# Side-chain changes in a nanobody against a bacterial virulence protein

Our target was a bacterial virulence protein: MSLFIDHVVITVTDINKSIHFYSNILGMELQEFLSTTDNEKRKSLKFGTQKINLHEASKPFKPHAHNPLPGTMDICFLSEINVNDWIKIFDKFDIKIEDGPVIKTGANGTIKSIYVRDPDKNLIEISNQNY

Our starting nanobody, numbered sequentially along its chain, was: QVQLVESGGGVVQPGRSLRLSCAASGFTIEYALMGWYRQAPGKQRELVASINNDEGNTNYADSVKGRFTISRDNSKNTMYLQMNSLKPEDTAVYYCATAKVDLKLQKLQEHWGQGTQVTVSS

Modelled complex:
């Protein structure tokens, strides 16, 4: 099977707050690029071999989801950083742990997860595989 | 490489003002959580003020509220601490700091300046 997620789109209210959360707290790389469709600057957050594209809620780029609204996403990231260390990181940035650590079922077996909210209240799960 | 360089410290009389600067390089200050910390002789380092990705998202220690103002100039990649109505108990080495996750090193990295001395002599 050669189908993989290349990217997803998050619709955000305050792009600077989202960049702080995903880039400085989660460690993703901020990138800017010009869209081949409209030649406008777009912002993305790269991690591993994937990225998250950021659309501002006030003017989402077309084409977009049917309801391009903030707070509609649930995302799980697998991490090699231990969830106990993530808890310390989130505490330093004053990010509340909404739930966990808890054992969940991931795509490739059991995972140990914690849950936080991003600036638009998207549900963010950070998990360790086989820990 | 992330670097933070403080300046603007000095010796002042009580009731006077100082403005500290923290020039950042190797990252963009606009998206970072930045903080000013201080360490007086014989005391532990304490947070003085922090600023997030906008000026409305600031935090201050109780001992400096109403006297100190944190701000930043994104065009100069520089954070500031305006210190008004200085008191002898504000005497300390002041540090600017930030922290960010480095996914390649798989850890939170803290970055600190070398510090600038503020002395309020009575």
């Amino acid at each position: 099977m050669s189908l993989f997620i290349d990217h997803v789109v998050i619709t955000v209210t305050d792009i600077n707050k989202s960049i702080h959360f995903y880039s400085n707290i989660l460690g993703m790389e901020l990138q800017e690029f010009l869209s081949t469709t409209d030649n406008e600057k777009r912002k993305s957050l790269k991690f591993g071999t994937q990225k998250i594209n950021l659309h501002e809620a006030s003017k989402p780029f077309k084409p977009h989801a049917h309801n391009p609204l903030p707070g509609t996403m649930d995302i799980c990231f697998l991490s090699e950083i231990n969830v106990n260390d993530w808890i310390k990181i989130f505490d330093k940035f004053d990010i509340k742990i909404e739930d966990g650590p808890v054992i969940k079922t991931g795509a490739n077996g059991t995972i140990k997860s914690i849950y936080v909210r991003d600036p638009d209240k998207n549900l963010i799960e950070i998990s360790n595989q086989n820990y | 490489q992330v670097q933070l360089v403080e300046s603007g410290g000095g010796v002042v009389q009580p009731g006077r003002s100082l403005r500290l600067s923290c020039a950042a390089s190797g990252f963009t200050i606009e998206y970072a959580l930045m903080g000013w910390y201080r360490q007086a002789p014989g005391k532990q380092r304490e947070l003085v003020a922090s600023i997030n990705n906008d000026e409305g998202n600031t935090n201050y220690a109780d001992s400096v509220k109403g006297r100190f103002t944190i701000s930043r100039d994104n065009s100069k990649n520089t954070m500031y601490l305006q210190m008004n109505s200085l008191k002898p108990e504000d005497t300390a080495v002041y540090y600017c700091a930030t922290a960010k996750v480095d996914l390649k090193l798989q850890k939170l990295q803290e970055h600190w300046g070398q510090g600038t001395q503020v002395t309020v002599s009575s």

Every structure and every effect on binding here was computed, and none has been tested by experiment.

## The CDR3 loop

We began in the binder's CDR3, where V101Y made for a worse predicted binder. The change put a large aromatic side chain in place of a small branched one. Neither version could be placed reliably on the target, so we had no contacts to explain the result. The starting design remained the parent, the design on which the next change was made.

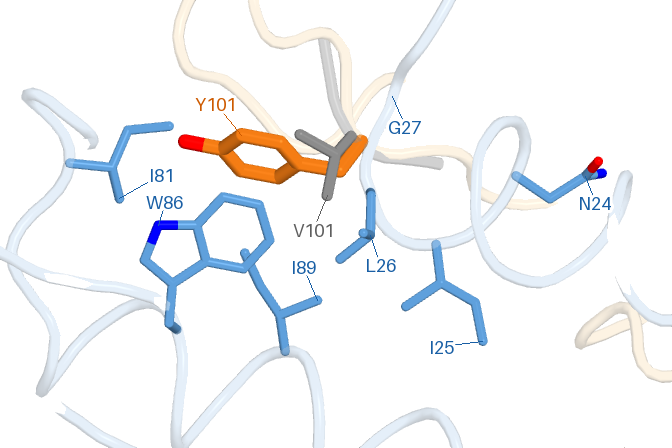
V101Y, with the old side chain in gray, the new one in orange, and target residues including Asn24, Ile25 and Trp86 in blue. Here and below, any dashes link polar atoms that lie close in one sampled model; the text goes by what most predictions agree on, which may be fewer bonds.

In the mutant L103I, predicted binding was diminished. Isoleucine is about as greasy as leucine but branches closer to the backbone. With the binding geometry still uncertain, we could not say why that mattered, and Leu103 stayed.

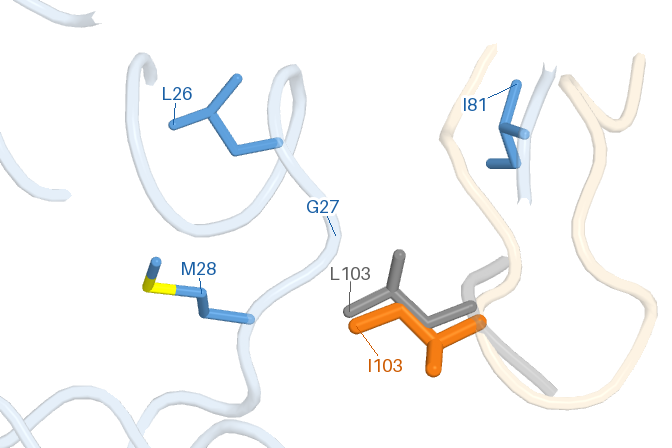
L103I beside target Leu26, Gly27, Met28 and Ile81.

With V101T, the binder was expected to hold the target far more avidly, and now we had a complex clear enough to read. Binder Thr101 made a backbone-to-backbone hydrogen bond with target Asn24, hydrogen-bonded to the backbone of target Ile25, and rested against target Leu26, Gly27 and Trp86.

Threonine has nearly the shape of valine, with a hydroxyl in place of a methyl group. It probably filled the same small space while offering a polar partner to the target's backbone at the end of a helix. This variant became the parent.

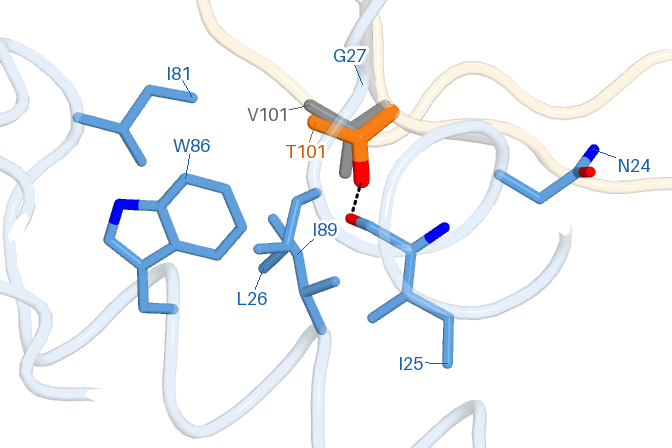
V101T among target Asn24, Ile25, Leu26, Gly27 and Trp86.

## CDR1, CDR2 and the helix around target Asn16

As for E55D, in CDR2, it was predicted to bind much like the parent. Neither the glutamate nor the shorter aspartate kept any lasting contact with the target, which plausibly explained the indifference. We kept Glu55.

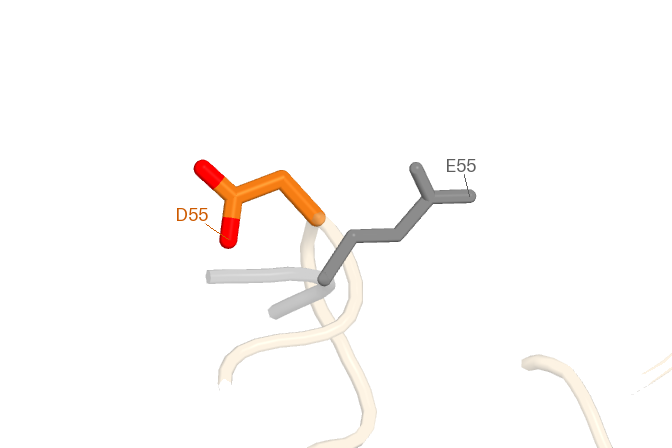
E55D, with no target residue near enough to be drawn.

The CDR1 change E30L made for a better binder in the predictions. Binder Glu30 had hydrogen-bonded to target Asn16, whereas leucine lay against that residue, and binder Asn53 came into contact with target Lys17. Leucine may have covered this patch of helix without the cost of stripping water from a charged group. We carried it forward.

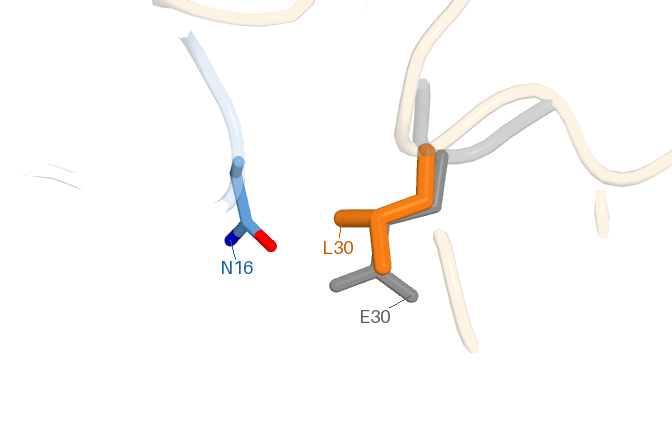
E30L next to target Asn16.

In the CDR2 mutant N53G, computed binding was enhanced. Binder Asn53 had hydrogen-bonded to the backbone of target Asn16 and touched target Lys17, and glycine gave all of that up. Meanwhile binder Tyr31 left target Ile19, Leu30 and Lys43 to lie against target Asp14 and Lys17, with a hydrogen bond to Asp14.

Glycine allows backbone angles that other residues resist, so the benefit may have come from a more comfortable loop shape. Gly53 joined the parent.

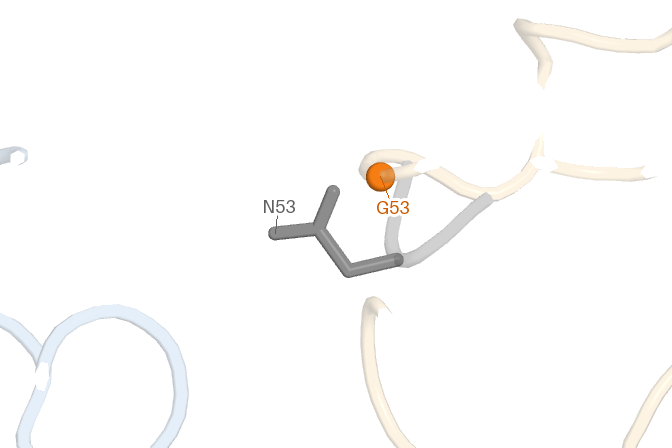
N53G, with the old binder laid onto the new pose and no target residue close enough to show.

With E55D, tried again on this parent, the binder was expected to bind less avidly. Where Glu55 had stayed clear of the target, the aspartate touched target Lys17. Binder Leu30 lost its contact with target Asn16, and binder Tyr31 went from target Asp14 back to its earlier partners. Those shifts may have outweighed the new contact, and Glu55 stayed. Notice that the same change had been neutral before its neighbors were altered.

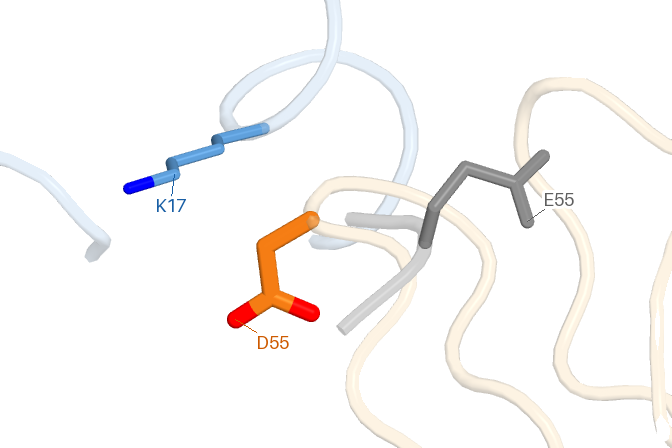
E55D near target Lys17, with the old binder laid onto the new pose.

## The target's Asn16 helix and the loop beyond it

Back in CDR3, T101F was predicted to bind far more loosely. Phenylalanine kept the backbone bond to target Asn24 and reached target Ile81 and Ile89, but lost the hydrogen bond to target Ile25 and the contact with Leu26. Elsewhere, binder Leu103 gained a backbone bond to target Gly27, while binder Asn52 and Gln106 lost their hydrogen bonds to target Asp94 and Glu80, respectively.

The site seemed to want a compact side chain with a hydroxyl near the backbone. Valine lacked the hydroxyl, tyrosine held it at the far end of a ring, and phenylalanine offered only bulk. We kept Thr101.

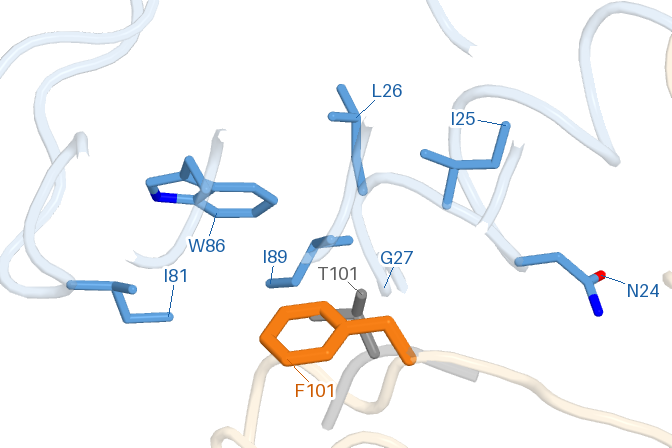
T101F among target Asn24, Ile25, Ile81, Trp86 and Ile89.

In CDR2, D54P made for a better predicted binder. Binder Asp54 had formed a salt bridge with target Lys17, and proline instead settled against target Asn16, Lys17 and His20. Binder Asn52 gained a hydrogen bond to that histidine, binder Glu55 met target Lys17, and binder Tyr31 traded target Asp14 and Lys17 for Ile19.

An exposed salt bridge is often worth little, and proline's ring may have both covered the helix face and held the loop in a suitable shape. This became the parent.

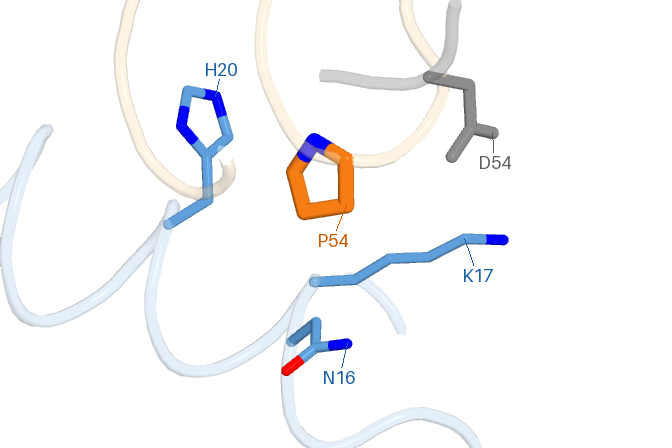
D54P against target Asn16, Lys17 and His20, with the old binder laid onto the new pose.

## Helix faces at target Lys92 and His20

In the CDR3 mutant L108E, modeled binding was diminished. Binder Leu108 had lain across target Ile89, Lys92 and Phe93. Glutamate kept only Lys92, forming a salt bridge with it, as did binder Glu110. The charge pairing apparently did not repay the cost of bringing a carboxylate beside a largely nonpolar patch, and the parent stood.

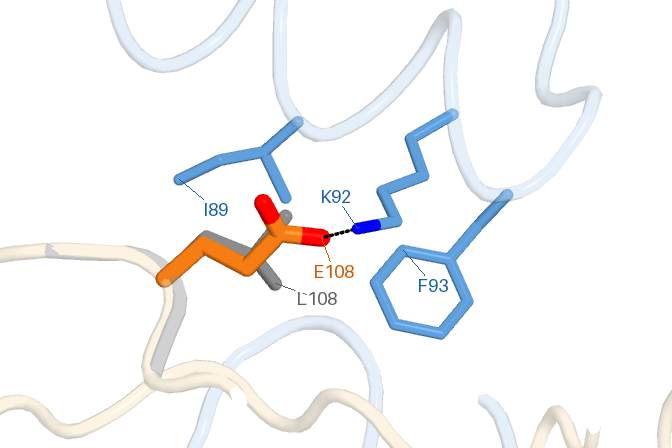
L108E beside target Ile89, Lys92 and Phe93.

With L108M, the binder was expected to bind about as before. Methionine also kept only the contact with target Lys92. That suggested the trouble in the previous step had been the charge, more than the loss of target Ile89 and Phe93. We retained Leu108.

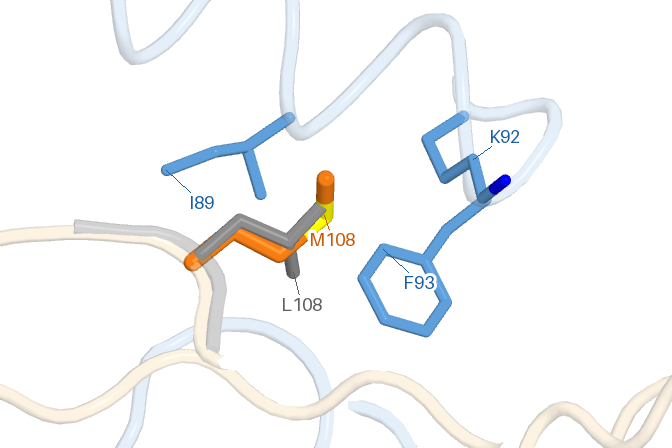
L108M beside target Ile89, Lys92 and Phe93.

As for P54T, back in CDR2, the prediction was much looser binding. Threonine touched target Asn16, Lys17 and His20 just as proline had, so the contacts did not explain the drop. Perhaps what mattered was proline's restraint on the backbone, which neither threonine nor aspartate could supply. Pro54 stayed.

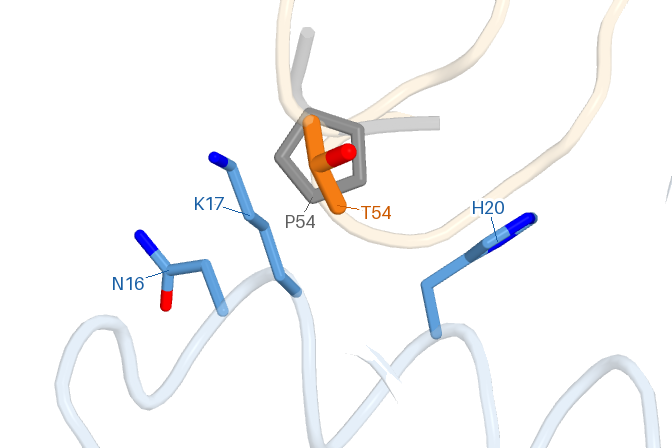
P54T against target Asn16, Lys17 and His20.

## Along CDR3

The change Q106D made for an essentially unchanged binder in the predictions. Binder Gln106 had hydrogen-bonded to target Glu80 and leaned on Ile81, and aspartate kept only the latter contact. Binder Leu103 also lost touch with target Trp86, while binder Glu110 gained a salt bridge to target Lys92. Gains and losses may have balanced, and we kept Gln106.

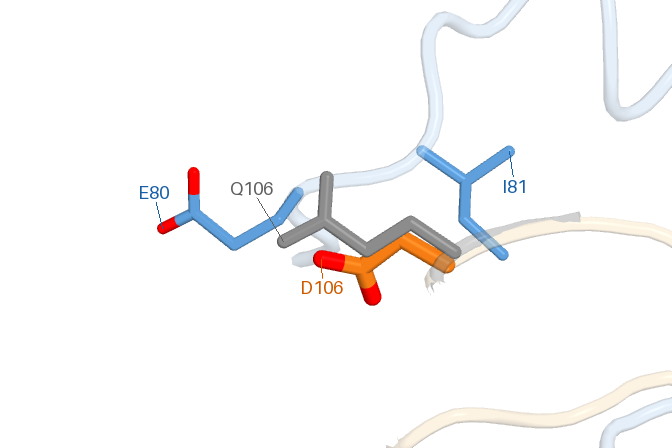
Q106D near target Glu80 and Ile81.

In the mutant A99H, predicted binding was preserved. Binder Ala99 had only grazed target Asn24, Lys92 and Phe93, while histidine rested against Lys92. There seemed to be room for the ring but little reward for it, so Ala99 remained.

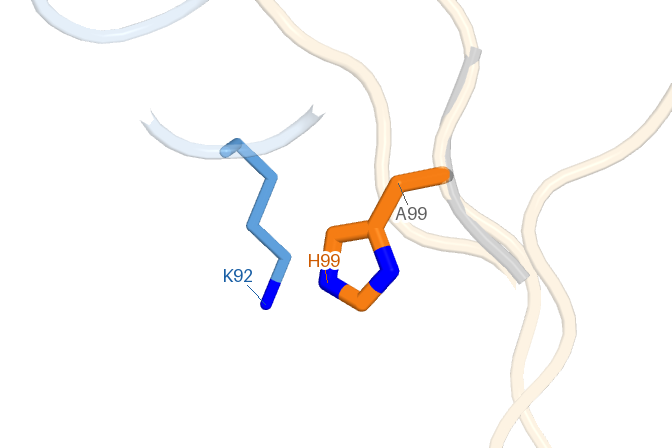
A99H next to target Lys92.

With K100R, the binder was expected to hold the target much as before. Binder Lys100 had hydrogen-bonded to the backbone of target Ser23 and lain against Asn24. Arginine did both, added hydrogen bonds to the target's Ser23 side chain and Met28 backbone, and touched its Gly27. Such bonds may merely have replaced bonds to water. We stayed with Lys100.

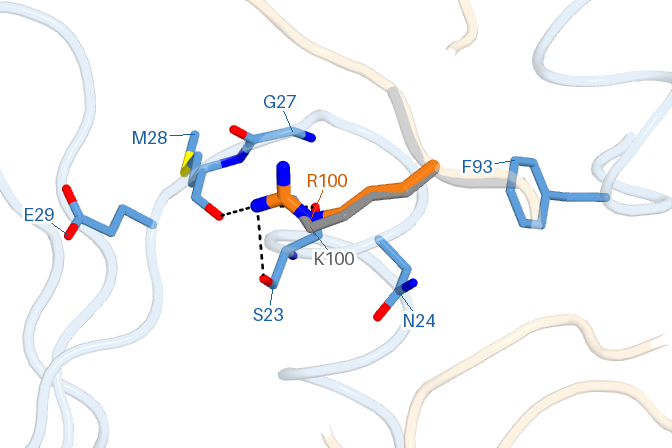
K100R among target Ser23, Asn24, Gly27 and Met28.

## The whole interface

The best design of the series carried E30L/N53G/D54P/V101T. It had a confidently modeled interface and was predicted to bind far better than the start.

Its sequence was: QVQLVESGGGVVQPGRSLRLSCAASGFTILYALMGWYRQAPGKQRELVASINGPEGNTNYADSVKGRFTISRDNSKNTMYLQMNSLKPEDTAVYYCATAKTDLKLQKLQEHWGQGTQVTVSS

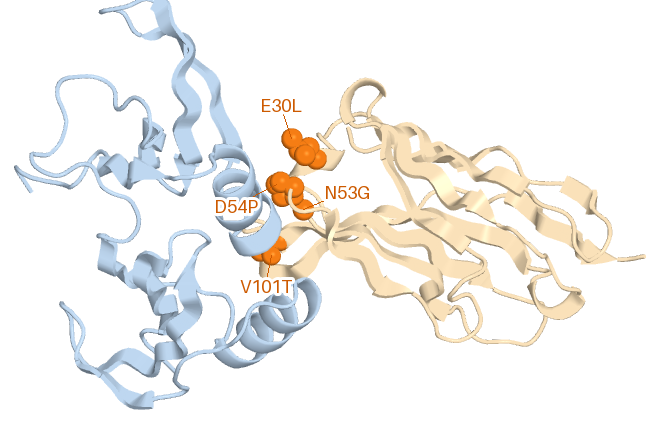
The whole final complex, with the target in pale blue, the binder in pale orange, and side chains that differ from the start as orange spheres.

So what did this target want from a binder? The predictions depended most on binder positions 101 and 54. They favored a small, hydroxyl-bearing threonine at 101, by the backbone of target Asn24 and Ile25, and a rigid proline at 54, against target Asn16, Lys17 and His20. They also favored glycine at binder position 53, leucine at 30, and a nonpolar leucine or methionine at 108.

Around these, binder Tyr31 and Asn52 hydrogen-bonded to target His20, and binder Glu55 formed a salt bridge with target Lys17. Binder Leu33 and the framework's Tyr37 met target Lys92, while binder Leu103 lay against target Gly27 and Trp86. Binder positions 99, 100 and 106 tolerated the changes tried without benefiting.

Above all, the predictions favored avoiding aromatic bulk at binder position 101 and threonine at 54. They also went against a negative charge at 108, isoleucine at 103 in the starting design, and aspartate at 55 once the binder's Leu30 and Gly53 were in place.